# Varying a nanobody against a flavodoxin-like protein

The surface this nanobody covered combines helices, a strand and several loops of its target, a flavodoxin-like domain-containing protein from Pseudomonadota. All structures and binding outcomes here were computer predictions, not measurements.

Target sequence: MKVLVAYATVTGNTEIIARAIASAIPGADLKKLPADLNPQDYDFIFAGFWCDKGTPDEVWQAFQKDAKARPIAYFGTMGGDPNSERGQAWVNKVAGLFPCENFKGLRVWQGKIDPKILAAMAKMPGAKPMTPERQARLDEAAKHPTAEDQAQAGAWALELLKNFRNDK

Starting nanobody: DVQLVESGGGLVQAGGSLRLSCAASGFTVSNYNMYWGRQAPGKGREWVSGINSINDYTAYASSVKGRFTISRDNAKNTLYLQMNNLKPEDTALYYCARLQTRNSNAYLYWGQGTQVTVSS

Numbering runs sequentially along each chain, not by an antibody scheme. Each step mutated the best design so far and was compared with it.

## 1. N to G at position 103

Predicted binding after this CDR3 mutation was stronger, and it was kept. The asparagine had only grazed target N83 and Q88, while the glycine also brushed P82 and V91. The loop may have settled more comfortably, but such faint contacts don't establish a cause.

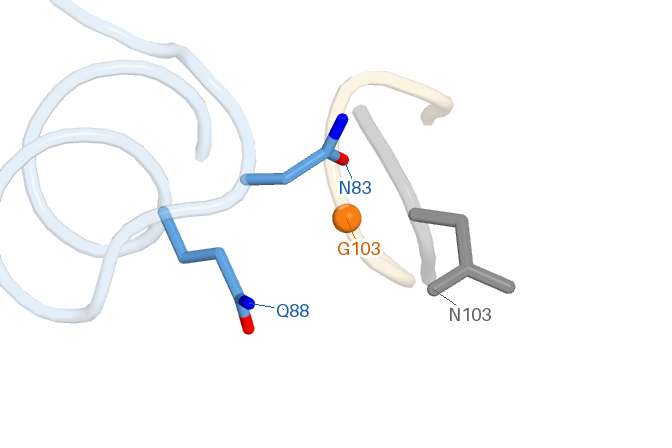
N to G at position 103, with the old residue in gray, the new in orange, and target N83 and Q88 in blue. Dashes in these pictures mark polar contacts in a single prediction; the text goes by what most predictions agree on, which may be fewer bonds.

## 2. N to R at positions 52 and 105

This mutant was expected to bind more avidly, so both arginines were carried forward. In CDR2, position 52 moved its hydrogen bond from the backbone of target G96 to that of L97, and also rested against L97. In CDR3, position 105 still lay against target R107, now with like charges close together, and gained a salt bridge to target E159.

Binder I54 lost contact with target G96, and binder S104 lost its hydrogen bond to target V108. This step alone couldn't show which arginine helped.

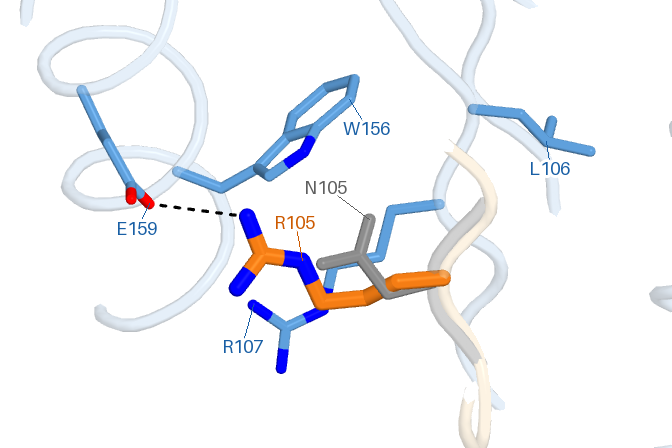
N to R at position 105, with target L106, R107, W156 and E159.

## 3. N to D at position 55, T to I at position 58

With these CDR2 mutations, modelled association was strongly favored over the best design so far, and both were kept. Neither position had a lasting target contact before or after, so the contacts don't explain the gain. An effect on the shape of CDR2 is one possibility.

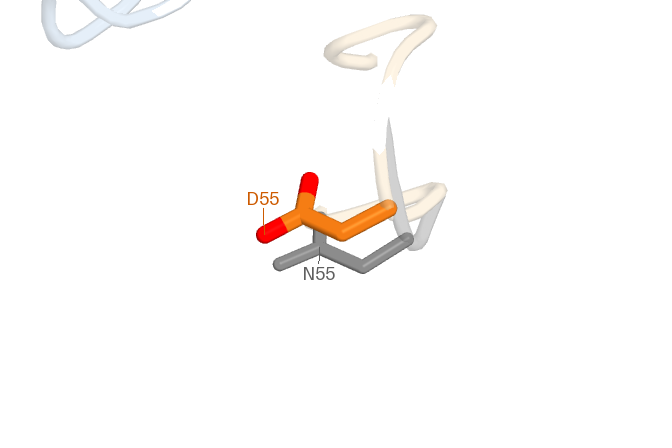
N to D at position 55, with no target residue near enough to show.

## 4. L to G at position 99, R to S at position 105

With this pair applied, predicted binding was greatly reduced, and it was dropped. Binder L99 had sat against target A95 and F103, and binder R105 had paired with target E159. The variant couldn't be placed reliably on the target. Stripping away leucine's hydrophobic side chain is a plausible cause, though the two mutations weren't separated.

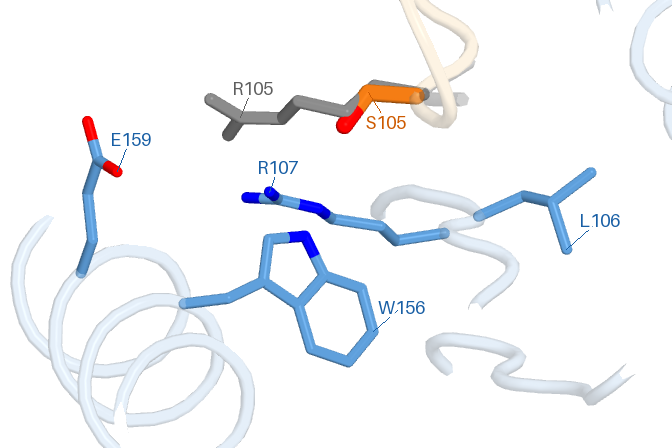
R to S at position 105, beside target L106, R107, W156 and E159.

## 5. I to P at position 51

In this variant, the binder's computed hold was much weaker, so isoleucine stayed. It had made only glancing contact with target C100, yet the mutant had no dependable binding geometry. Proline restricts the backbone and lacks an amide hydrogen, so it may have distorted the start of CDR2.

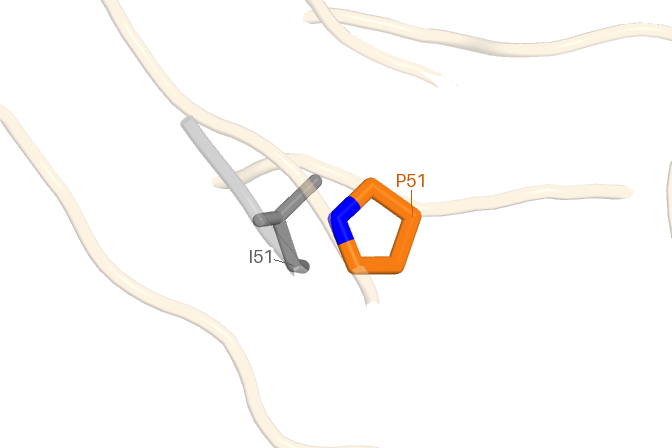
I to P at position 51, with no target residue close enough to draw.

## 6. T to W at position 101, G to T at position 103

This variant's predicted engagement faded sharply, and neither mutation was kept. Binder T101 had both touched and hydrogen-bonded to target N92. No convincing complex emerged afterward. Tryptophan may have been too bulky for that polar contact, or threonine at 103 may have strained the loop.

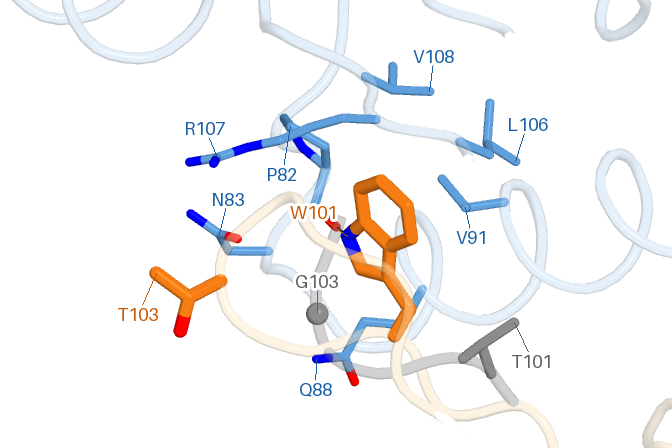
T to W at position 101 and G to T at position 103, with target residues including P82, N83, Q88 and V91.

## 7. R to N at position 52, Y to V at position 57

Binding after these mutations was predicted to be far weaker, and both were discarded. Position 52 traded its hydrogen bond to the target's L97 backbone for bonds to the G96 and F98 backbones. Valine, short and lacking a hydroxyl, lost the bond that binder Y57 had made to target E101.

Binder I54 regained target G96, but hydrogen bonds from binder N33, Q39 and T101 to target G96, D167 and N92, respectively, disappeared. That spread suggests the whole nanobody shifted.

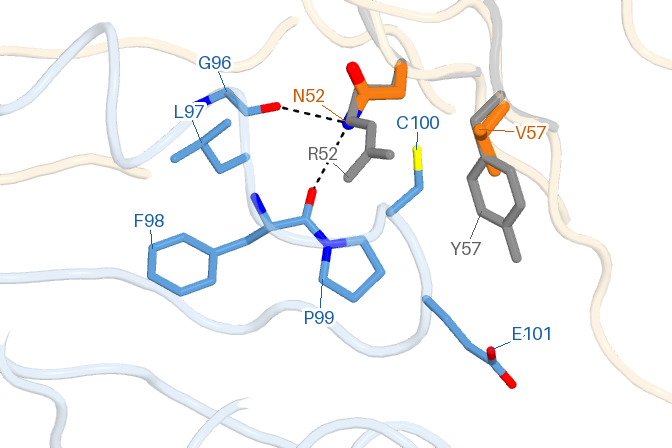
R to N at position 52 and Y to V at position 57, along target G96 through E101.

## 8. I to M at position 54, G to L at position 103

This mutant was expected to bind much less avidly and was set aside. Methionine kept isoleucine's contact with target L97, leucine skimmed the same residues as glycine, and binder Y57 gained packing against target E101. Those contacts don't account for the loss.

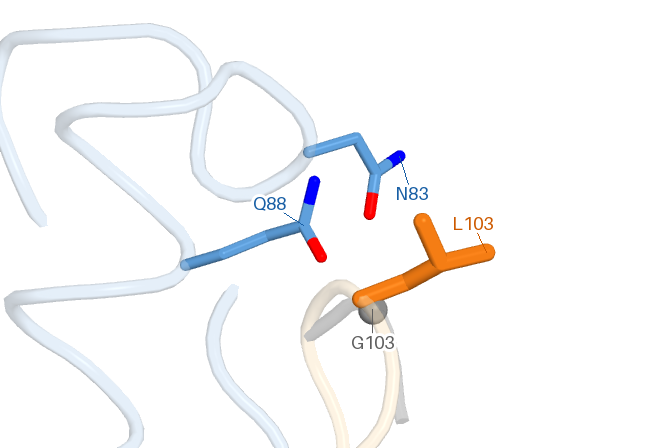
G to L at position 103, near target N83 and Q88.

## 9. L to W at position 99, S to D at position 104

For the binder carrying this pair, modelled association was heavily disfavored, and neither was retained. In the best design so far, binder S104 lay against target P82 and made backbone hydrogen bonds with target N83 and V108. The variant had no trustworthy placement. Tryptophan may have crowded leucine's spot by target A95 and F103, or aspartate may have brought a charge into a close-fitting site.

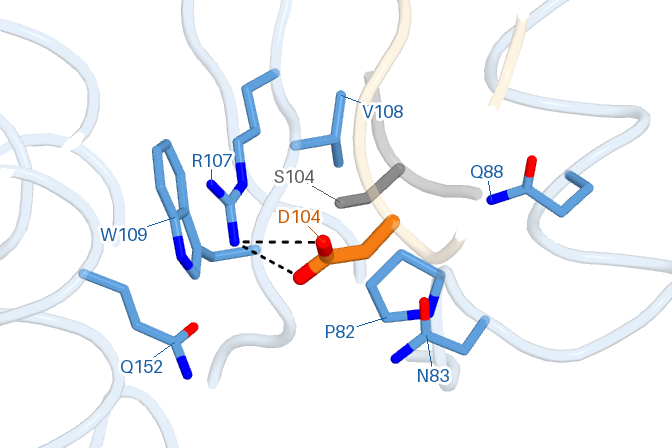
S to D at position 104, with target residues including P82, N83, R107 and V108.

## 10. S to A at position 53, R to I at position 105

With both applied, predicted binding was roughly maintained, and the best design so far stood. Position 53 had no persistent target contact either way. Isoleucine still leaned on target R107, giving up both the salt bridge to target E159 and the like-charge pairing. Those effects may have offset each other.

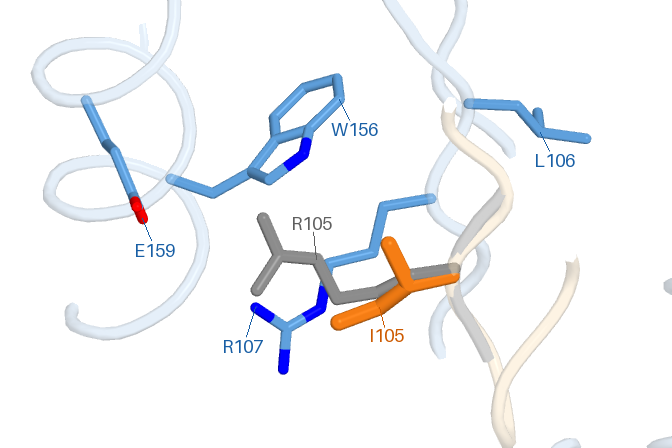
R to I at position 105, with target L106, R107, W156 and E159.

## 11. Y to K at position 35

In this CDR1 variant, the computed hold was far weaker, so tyrosine stayed. Lysine still reached target C100, but binder W47 lost contact with target N102, binder I54 left target L97, and binder Y57 lost its hydrogen bond to target E101. The aromatic ring probably supported this patch in a way a flexible, charged chain couldn't.

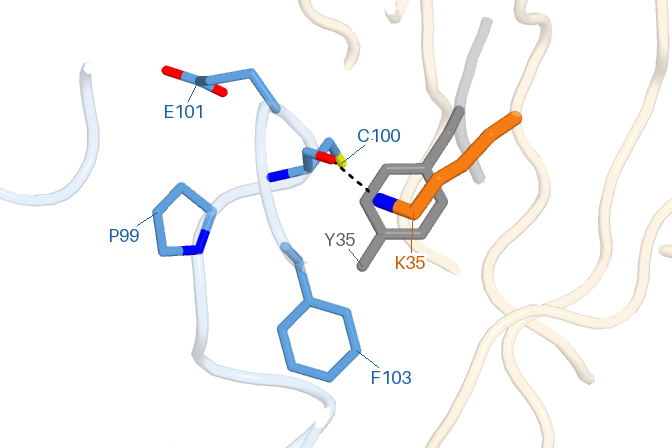
Y to K at position 35, facing target P99, C100, E101 and F103.

## 12. G to Y at position 103

This variant's modelled engagement remained about steady, and glycine was retained. Tyrosine settled against target N83 and Q88, which glycine had merely brushed. The position could evidently take a large residue, so size alone explains neither step 1 nor the losses in steps 6 and 8.

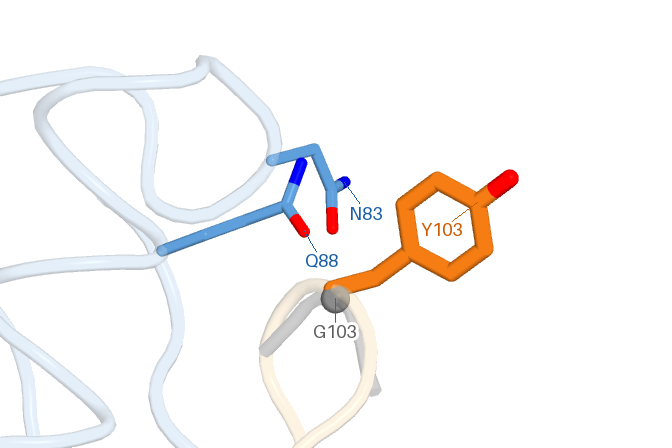
G to Y at position 103, beside target N83 and Q88.

## 13. Y to W at position 107

Predicted binding after this mutation was about the same, and it wasn't adopted. Both rings only skirted target F103, consistent with a peripheral position. A new hydrogen bond from the binder's G103 backbone to target Q88 brought no evident benefit.

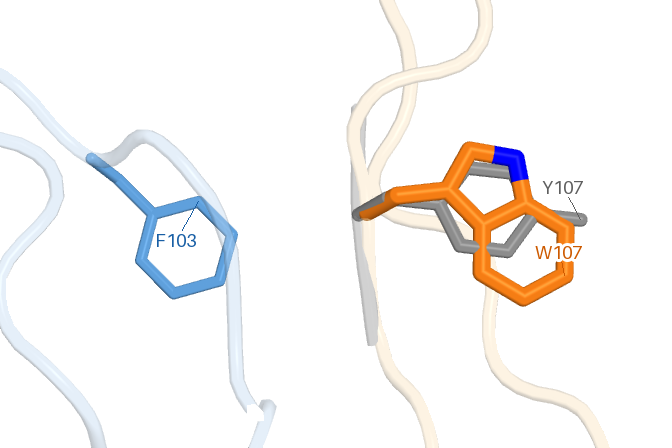
Y to W at position 107, near target F103.

## 14. L to M at position 108

This mutant was expected to bind less avidly, so leucine stayed. Both side chains pressed against target F103, and binder Y57 even gained packing with target E101. The contacts leave the loss unexplained, though branched leucine may fit the ring better than flexible methionine.

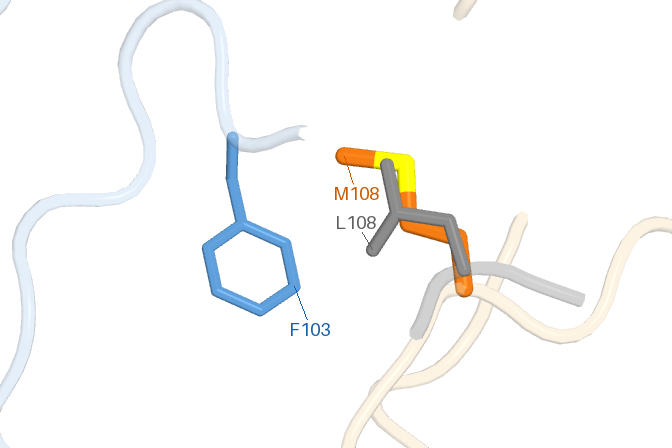
L to M at position 108, with target F103.

## 15. R to N at position 105

For the binder carrying this reversion, computed association was on par with the best design so far, which kept its arginine. Asparagine preserved the packing against target R107 without the salt bridge to target E159. The bridge therefore seemed dispensable, pointing to binder R52 as the likelier source of the gain in step 2.

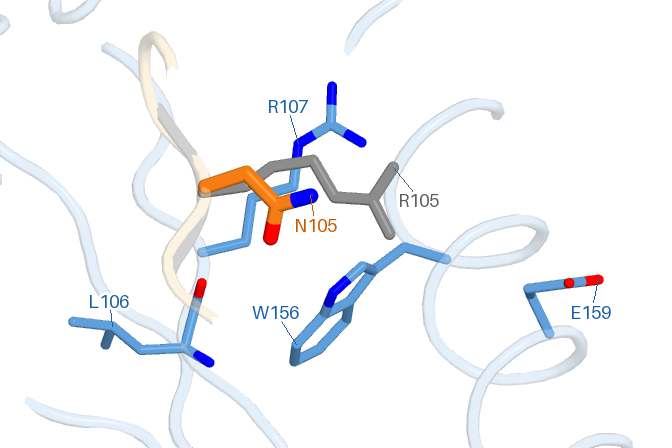
R to N at position 105, with target L106, R107, W156 and E159.

## What the predictions favor

The best design overall came from step 3 and was predicted to bind far better than the start. It carried N to R at positions 52 and 105, N to D at position 55, T to I at position 58, and N to G at position 103.

Final sequence: DVQLVESGGGLVQAGGSLRLSCAASGFTVSNYNMYWGRQAPGKGREWVSGIRSIDDYIAYASSVKGRFTISRDNAKNTLYLQMNNLKPEDTALYYCARLQTRGSRAYLYWGQGTQVTVSS

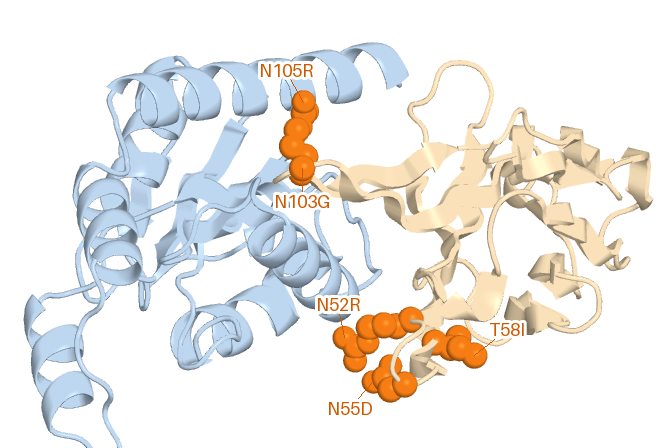
The final complex, with the target pale blue, the binder pale orange, and side chains that differ from the start as orange spheres.

Along target G96 to N102, the predictions favor aromatic packing and hydrogen bonds. Binder Y35 and W47 covered target C100, Y57 bonded to target E101, and R52 reached the target's L97 backbone. Nearby, binder D55 and I58 are favored as a pair despite making no steady contact.

In CDR3, they favor leucines at 99 and 108 against target F103, and small polar residues at 101 and 104, with the backbones of binder S104 and A106 bonding to the target strand. The preferences at 57, 99, 101 and 104 rest on paired mutations and are less certain. There is latitude at binder positions 103 (G or Y), 105 (R, I or N) and 107 (Y or W).

The predictions argue against proline at 51, lysine at 35 and, less strongly, methionine at 108. They also suggest avoiding valine at 57, a much smaller or larger residue at 99, bulk at 101 and a negative charge at 104.